A nanobody against a Nocardioides N-acetyltransferase

Let us begin with a phenylalanine. It sits on a strand of our target, an N-acetyltransferase from Nocardioides, with a valine, a leucine and histidines close by and a run of acidic residues just along the chain. Our binder is a nanobody of 113 residues. Every structure and outcome here is a computer prediction, and none has been measured.

Here is the target: MDVTVQENAAAHRYEAVDETGAVAGFVEFVDHRGTRLLFHTEVDDAYEGQGVGGALARQVLDQALAAGLDVRVTCPFLTSWIGRHPEYADKVTLG

And here is the starting binder: QVQLQESGGGLVQPGGSLRLSCAASGTDSRLYDAGWYRQAPGKERELVASIDAGGLIIYAESVEGRFTISRDNVKNTLYLQMNSLKPEDTAMYYCRDFDRKSWGQGTQVTVSS

A model of the two together, with the target as the first chain:
């Protein structure tokens, strides 16, 4: 499943959007003085098992880091995902 | 599904205080990862505060220092103590169970002179 992650600033979340424009999943955040805290992730039940969670995790982290943000991760999904993808572990704050 | 019942909202003057409660009921009604959101007219629902299973607490910057989230694991109840209320805190406040993806029906908080 191919999704493109877009930031929705008004909703304070990153959205994984499929080829039809539907939101397949999202990561919610709060901002404080240049730190973006990623605190909650959901993948729509209809998209489970199609790689949406991994695509969401990678694209969100890449976009937040490319924007120069200090990234903090507290959500359980991203914490576990980073544990399996250690190339991000030195780039974010866990906990 | 889990039923979430918010209470404690009302009309209050600026500088006042309210305590919101969210009682969870139903089969396996424990609140592990839970939080409070609010929605003002014409705005998206936004996080106010959350608490995870390990007790890690997150506040929106706009409420930090004024609001306190807490959880009673015996009563399966989530609380939000709101102090130093401002007109911009006026909103419908919702309880959220993150694990079960459940919302309460909301309690109105109105801060006005």
């Amino acid at each position: 499943m191919d999704v493109t992650v877009q930031e929705n600033a008004a909703a304070h979340r990153y959205e994984a959007v499929d080829e039809t424009g539907a939101v397949a999943g999202f990561v919610e955040f709060v901002d404080h003085r240049g730190t973006r805290l990623l605190f909650h992730t959901e993948v729509d039940d209809a998209y489970e098992g199609q790689g949406v969670g991994g695509a969401l995790a990678r694209q969100v982290l890449d976009q937040a880091l490319a924007a120069g943000l200090d990234v903090r991760v507290t959500c359980p999904f991203l914490t576990s995902w980073i544990g399996r993808h250690p190339e991000y572990a030195d780039k974010v704050t866990l906990g | 599904q889990v039923q979430l019942q918010e209470s404690g909202g009302g009309l209050v003057q600026p500088g006042g205080s309210l305590r919101l409660s969210c009682a969870a009921s139903g089969t396996d009604s424990r609140l592990y990862d839970a939080g409070w959101y609010r929605q003002a007219p014409g705005k998206e629902r936004e996080l106010v505060a959350s608490i995870d299973a390990g007790g890690l607490i997150i506040y929106a910057e706009s409420v930090e220092g004024r609001f306190t989230i807490s959880r009673d694991n015996v009563k399966n109840t989530l609380y939000l103590q709101m102090n130093s209320l401002k007109p911009e805190d006026t909103a419908m406040y919702y309880c959220r169970d993150f694990d079960r993806k459940s919302w309460g029906q909301g309690t109105q908080v109105t801060v006005s002179s």

Numbering runs sequentially along each chain, without an antibody scheme. That phenylalanine is the target's Phe39. Against it lie the binder's framework Leu47, CDR2 Ile58, which also meets target Leu37, and CDR3 Phe98, which also meets target His40. Binder Leu56 rests on target Thr74, while CDR3 Arg96 and Lys101 form salt bridges with target Glu42 and Asp45, respectively. Each mutant carries replacements in the binder and is compared with the parent sequence, meaning the best design so far.

Our first mutant carries G54N, Y59W, F98W and K101R, and its predicted affinity is increased. In CDR2, Tyr59 had no lasting contact, whereas Trp59 lies against target His32 and makes a backbone hydrogen bond with it. Trp98 covers Phe39 and His40 as phenylalanine did. Arg101 keeps Asp45, adding a salt bridge to Glu42 and a hydrogen bond to the target's Val43 backbone. Asn54 stays clear of the target. We cannot divide the credit, and all four go into the new parent sequence.

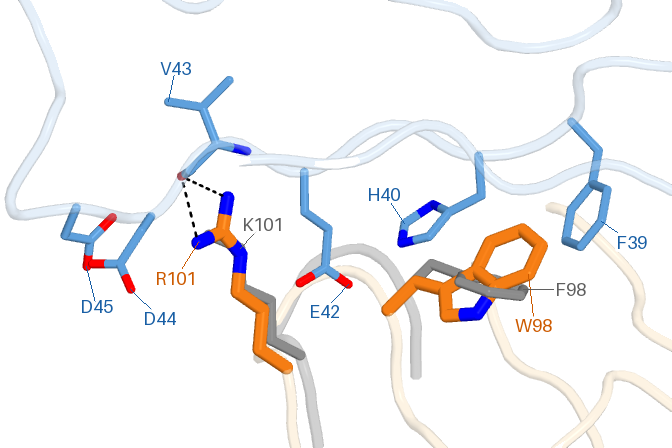
K101R and F98W near Phe39, His40, Glu42 and Asp45, with old side chains gray, new ones orange and target residues blue. Only one of the repeated predictions is pictured each time, with dashes for its possible hydrogen bonds; some don't hold up in repeat predictions, and the text doesn't count them.

Given I58P and R101Y, the model would expect greatly diminished binding. It finds no reliable arrangement of the complex. Proline could distort the backbone where Ile58 met Leu37 and Phe39, and tyrosine lacks the charge that paired Arg101 with Glu42 and Asp45. Either might be responsible.

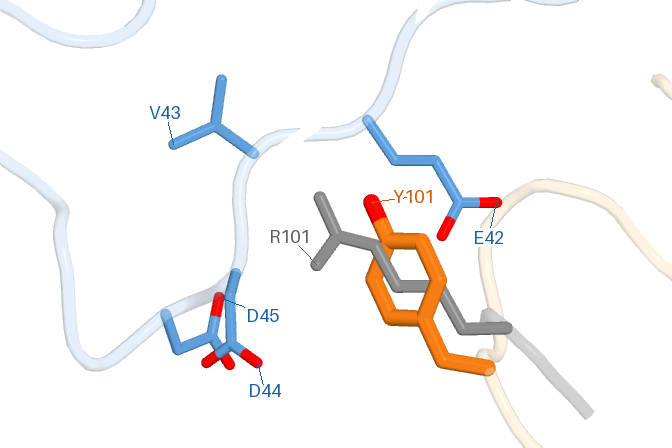
R101Y, overlaid on the parent's pose, near target Glu42, Val43 and Asp45.

Consider D28N with I58V. Relative to the parent sequence, predicted affinity is raised. Valine is smaller than isoleucine, yet it keeps Leu37 and Phe39 and also meets target Val30, perhaps by settling more snugly into this hydrophobic patch. Position 28, in CDR1, makes no regular contact either way, though losing its negative charge might help near an acidic target. We carry both forward.

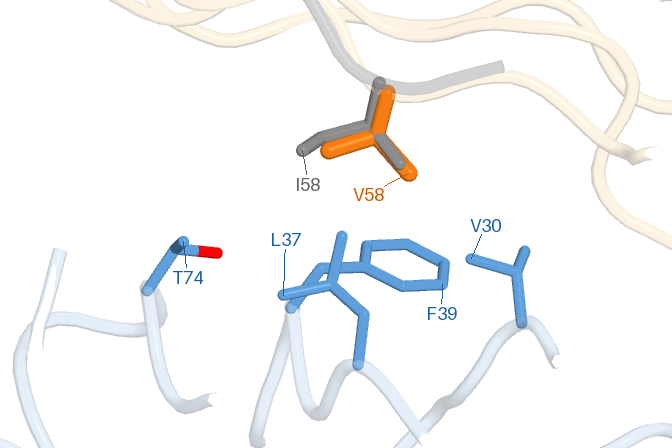
I58V among target Val30, Leu37, Phe39 and Thr74.

With L56D and R101S, the binder's modelled hold loosens sharply, and no convincing complex emerges. Aspartate puts a charge where leucine lay against Thr74, and serine is short and neutral where arginine reached the target's carboxylates.

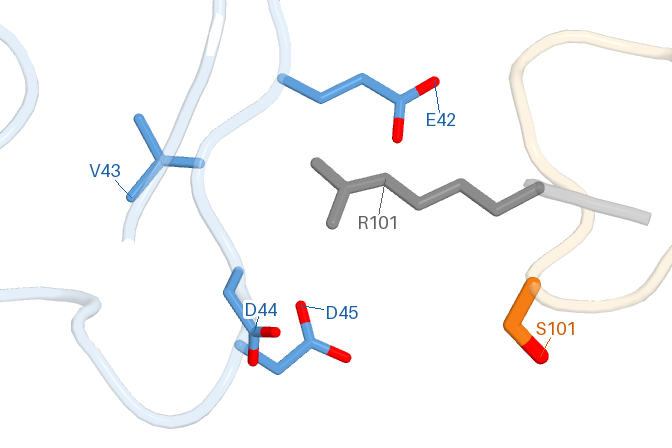
R101S, overlaid on the parent's pose, beside target Glu42 through Asp45.

Against the parent sequence, the mutant with L56Q, V58H, R96G and R101L is predicted to lose heavily. Its placement is uncertain. Hydrophobic CDR2 contacts turn polar, and CDR3 gives up the arginines that paired with Glu42 and Asp45, so we cannot single out a cause.

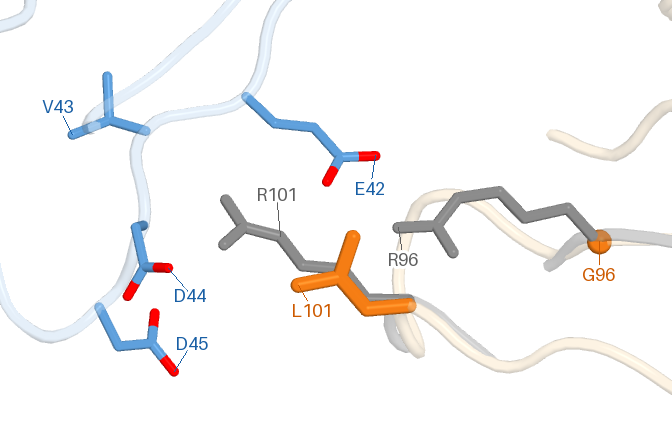
R101L and R96G, overlaid on the parent's pose, near target Glu42 and Asp45.

Next come L56M and R101H, and computed affinity is greatly decreased, with no trustworthy pose. Methionine remains hydrophobic, although more flexible than the leucine on Thr74. Histidine is shorter than arginine and mostly uncharged at neutral pH, so it is plausibly a poor partner for Glu42 and Asp45.

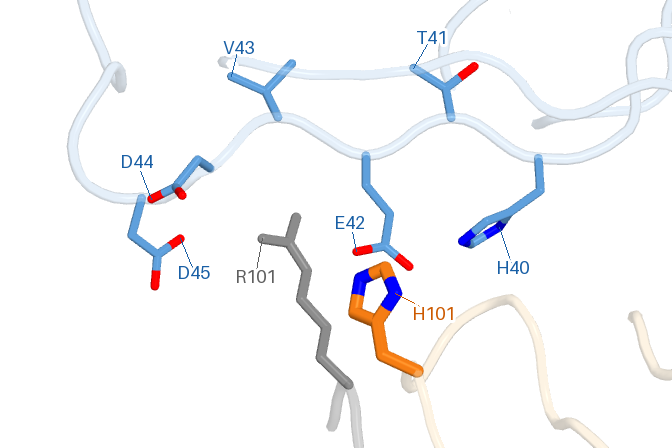
R101H beside the target stretch from His40 to Asp45.

Given V58I, W59Y, W98K and R101K, we would expect much weaker binding. Here we do have a complex to inspect. Ile58 misses Leu37, Tyr59 only grazes Val30, and target His32 loses both residue 59 and the binder's Glu61. Lys98 keeps His40 and finds a salt bridge with target Glu28, but leaves Phe39. Lys101 holds Val43 and Asp45 without Glu42. The new charge pair apparently cannot repay the lost packing.

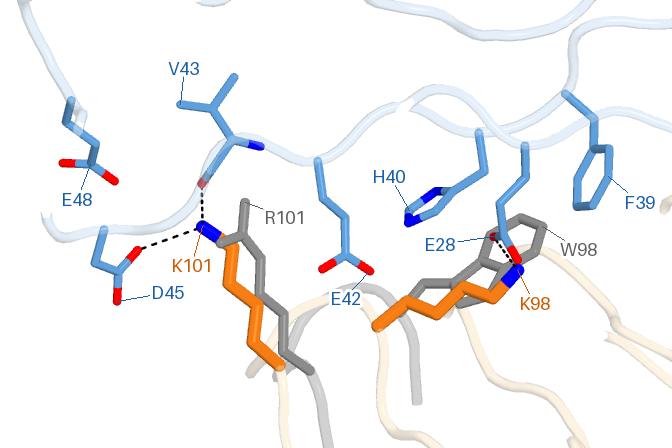
R101K and W98K with target Glu28, Phe39, His40, Glu42 and Asp45.

Consider D33S, D52N, W98F and R101K. Predicted affinity is neither appreciably raised nor lowered. Positions 33 and 52, in CDR1 and CDR2, have no settled contact before or after. Phe98 keeps His40 but leaves Phe39, and Lys101 keeps Val43 and Asp45 while touching Glu42 without a salt bridge. These conservative replacements seem tolerable, at least in this company, and the parent sequence stays.

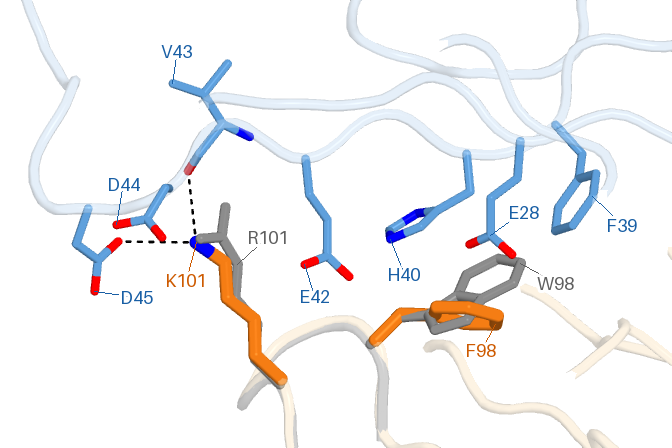
R101K and W98F near target Phe39, His40, Glu42 and Asp45.

With S50E, L56D, V58L and W98F, the predicted hold becomes far looser, and the model cannot dock the binder with confidence. We have seen phenylalanine tolerated at 98, so suspicion falls on CDR2. Glutamate brings bulk and charge where Ser50 just brushed Phe39, aspartate faces Thr74, and leucine reshapes the contact with the hydrophobic patch.

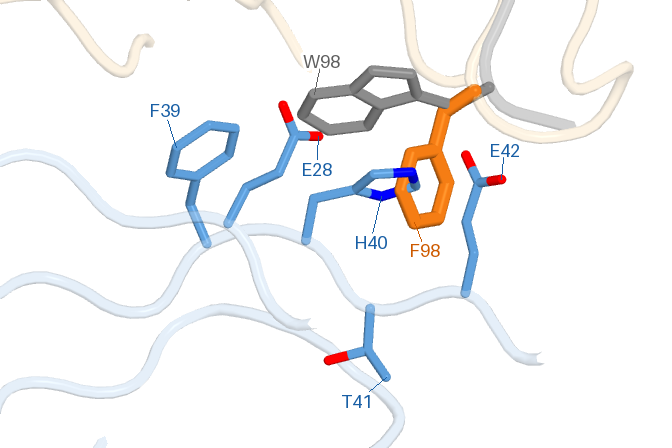
W98F, overlaid on the parent's pose, near target Phe39 and His40.

Against the parent sequence, D33N with R101K likely wins on predicted binding. Lys101 gives up Glu42, keeps the Val43 backbone and Asp45, and gains a salt bridge to target Glu48. Binder Arg96 still serves Glu42, so the positive charges may now be better distributed. Asn33 has no stable contact but removes a negative charge, and could share the credit. This mutant becomes the parent sequence.

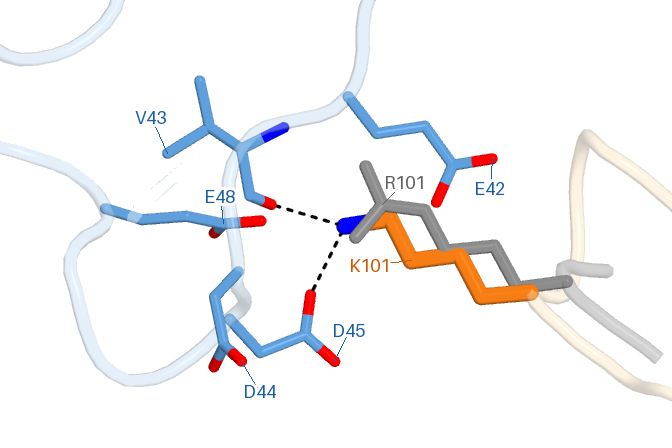
R101K among target Glu42, Val43, Asp45 and Glu48.

Now take V58F and K101R, for which predicted affinity is greatly decreased. No dependable pose appears. Arginine at 101 served earlier parents well, so the likelier cause is phenylalanine, whose ring may be too large for valine's place among Val30, Leu37 and Phe39.

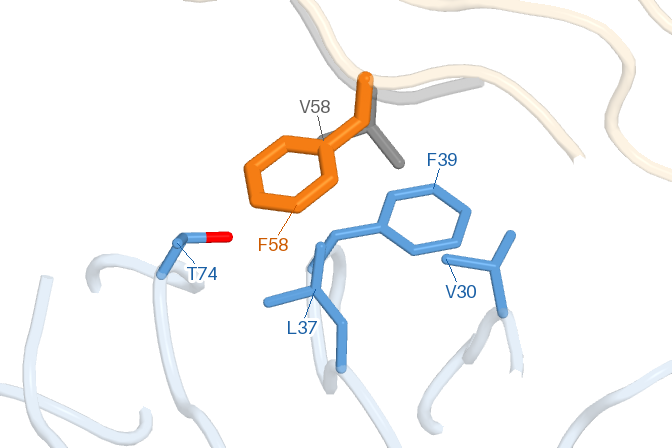
V58F, overlaid on the parent's pose, with target Val30, Leu37 and Phe39.

Given L56Y, V58S, R96K and W98Y, the model would expect severely diminished binding. Tyr56 comes away from Thr74, the small, polar Ser58 keeps only Phe39, and Tyr98 keeps only His40. Lys96 preserves the salt bridge to Glu42, while Lys101 leaves Glu48 and leans on Glu42. Thinner hydrophobic packing is a reasonable explanation.

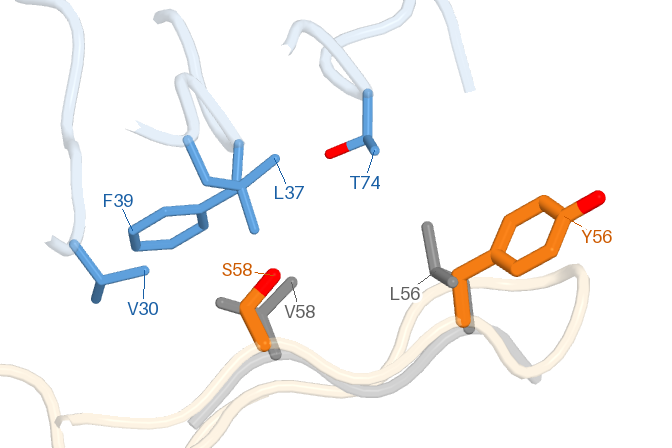
V58S and L56Y near target Val30, Leu37, Phe39 and Thr74.

Consider L56I and K101V. Computed affinity is lowered a long way, and the binder has no well-defined position. Isoleucine shifts the branch point of the side chain that met Thr74. Valine is probably the bigger disturbance, since it cannot replace lysine's bonds to Val43, Asp45 and Glu48.

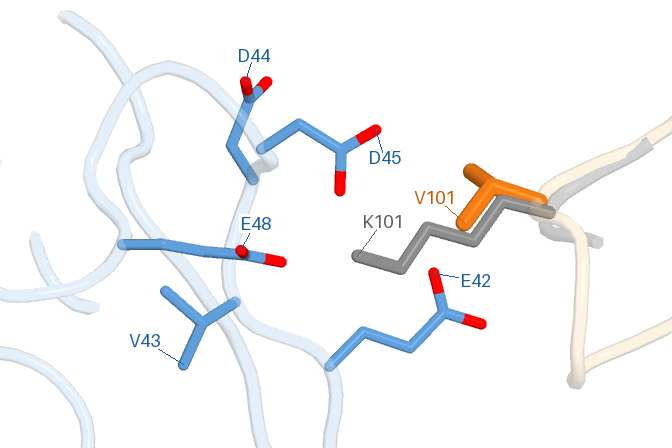
K101V, overlaid on the parent's pose, near target Val43, Asp45 and Glu48.

With S50P and L56I, the modelled hold loosens drastically, without a credible complex. This time Lys101 is intact, so its charge is evidently not sufficient. Proline may disrupt the binder's strand beside Phe39, or isoleucine may fit Thr74 poorly. We never see L56I alone, so the question stays open.

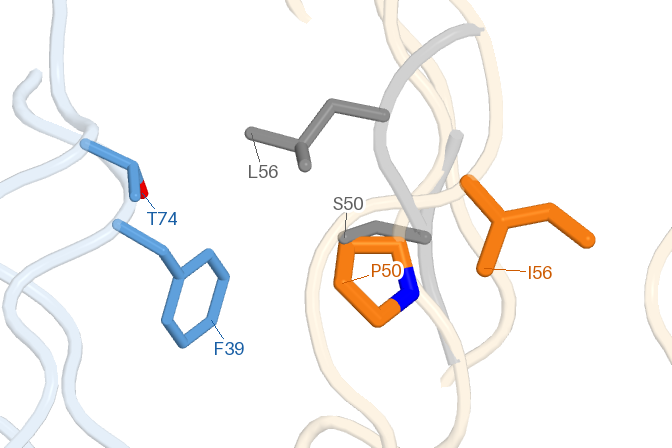
L56I and S50P, overlaid on the parent's pose, with target Phe39 and Thr74.

Against the parent sequence, R30G with V58I likely ties on predicted binding. Ile58 meets Val30, Leu37 and Phe39 just as valine does, and CDR1 position 30 stays out of steady contact. The patch seems to accept either residue, which cautions us against crediting valine alone for the earlier gain. We keep the parent sequence.

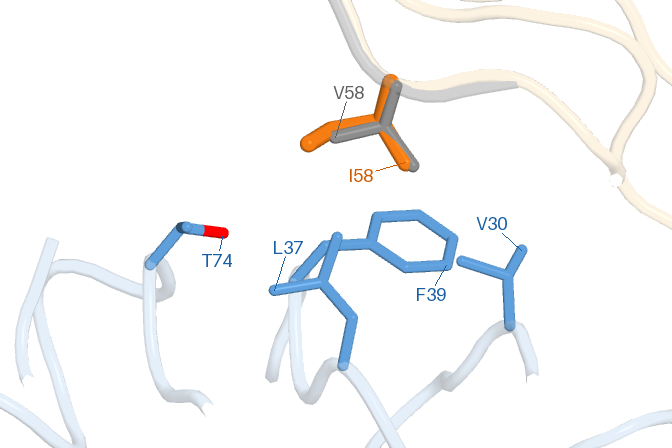
V58I against target Val30, Leu37 and Phe39.

Here is a mutant with V58W, W59E, R96Y and K101I, and its predicted affinity is far below the parent's. The model cannot settle on a pose. Tryptophan may crowd the hydrophobic patch, glutamate removes the ring that lay on His32, and CDR3 loses its charges facing Glu42, Asp45 and Glu48.

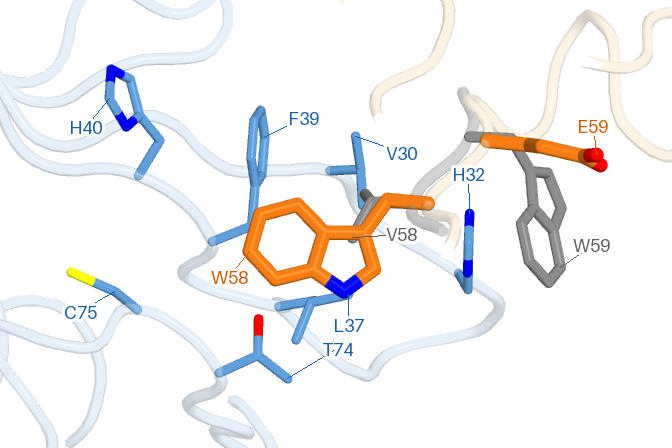
V58W and W59E, overlaid on the parent's pose, near target Val30, His32, Leu37 and Phe39.

Given N54G, V58I, W59Y and W98L, the model would expect much poorer binding. Ile58 keeps valine's partners, and position 54 remains free of the target. Tyr59, however, lets go of His32, Leu98 keeps His40 without Phe39, and Lys101 trades its Glu48 salt bridge for packing on Glu42. Losing the tryptophans is the probable cost, though we cannot separate them.

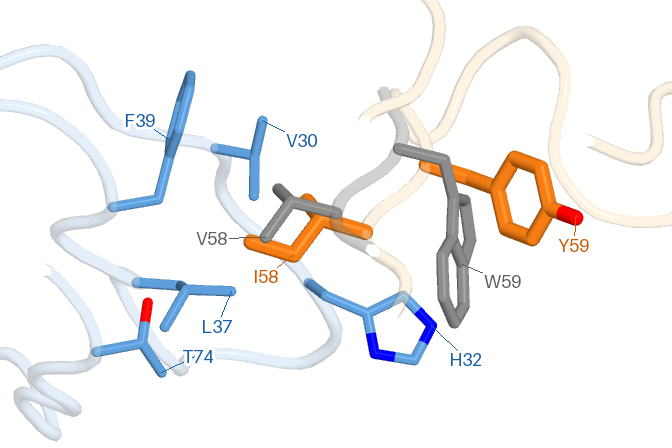
V58I and W59Y near target Val30, His32, Leu37 and Phe39.

Consider V58L and W98M. Relative to the parent sequence, predicted affinity is sharply lowered. Leu58 keeps Leu37 and Phe39 but misses Val30, Met98 still meets Phe39 and His40, and Lys101 again moves from Glu48 toward Glu42. These modest shifts do not fully explain so large a drop. Perhaps a flexible chain is a poor substitute for a flat ring, or position 58 prefers branching next to the backbone.

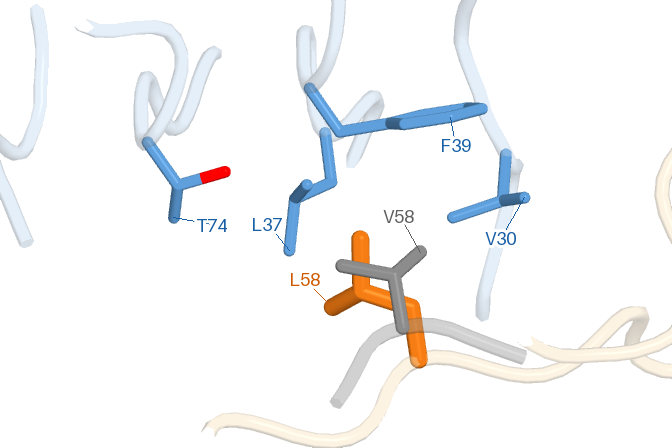
V58L beside target Val30, Leu37 and Phe39.

With L56A and K101Q, the expected hold loosens greatly, and no reliable pose is found. Alanine offers Thr74 much less surface than leucine. Glutamine can donate hydrogen bonds, but it cannot reproduce lysine's salt bridges with Asp45 and Glu48.

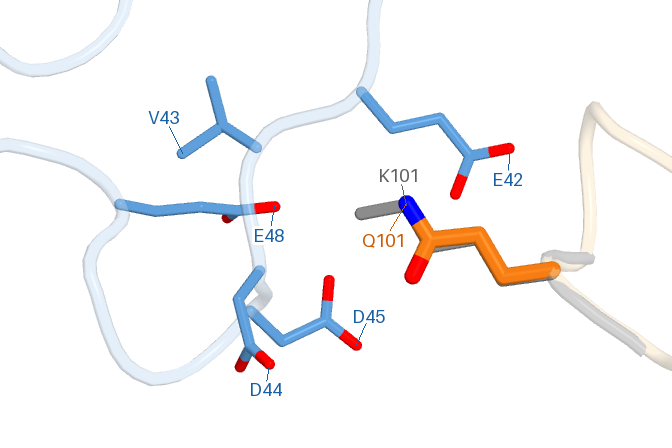
K101Q, overlaid on the parent's pose, near target Val43, Asp45 and Glu48.

Our best design, then, is the parent sequence that emerged from D33N and R101K. It differs from the start by D28N, D33N, G54N, I58V, Y59W and F98W, with position 101 back at lysine. Its interface is modelled with confidence, and it is predicted to bind far better than the starting nanobody.

Here is its sequence: QVQLQESGGGLVQPGGSLRLSCAASGTNSRLYNAGWYRQAPGKERELVASIDANGLIVWAESVEGRFTISRDNVKNTLYLQMNSLKPEDTAMYYCRDWDRKSWGQGTQVTVSS

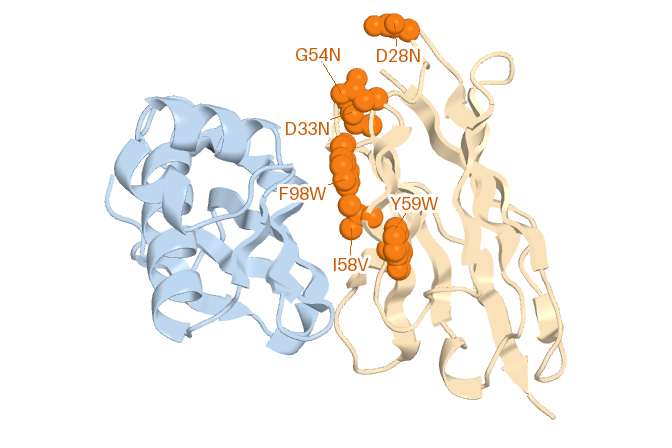
The whole final complex, target pale blue and binder pale orange, with side chains that differ from the start as orange spheres.

So what does this target want? Around its Phe39, the predictions favor closely fitted hydrophobic side chains: valine or isoleucine at binder position 58, facing Val30, Leu37 and Phe39, and tryptophan at 98, over Phe39 and His40, with phenylalanine also tolerated there. They favor Trp59 against the target's His32 and Leu56 against its Thr74. Along the acidic stretch they favor long, positive side chains, with Arg96 for Glu42 and lysine or arginine at 101 for Asp45 and the Val43 backbone. The best design's lysine also reaches Glu48.

The framework contributes too, although we never vary it: binder Tyr37 hydrogen bonds to target Glu28, Glu44 rests on Ala10 and Ala11, Leu47 on Phe39, and Glu61 on His32.

The predictions argue against a neutral residue at 101, bulky rings or polar groups at 58, nonaromatic residues at 98, proline at 50 or 58, and replacing Leu56. Each warning comes from mutants with several replacements, so take them as patterns to test. The modelled recipe is a snug hydrophobic fit around the phenylalanine, with positive charge reaching the carboxylates beside it.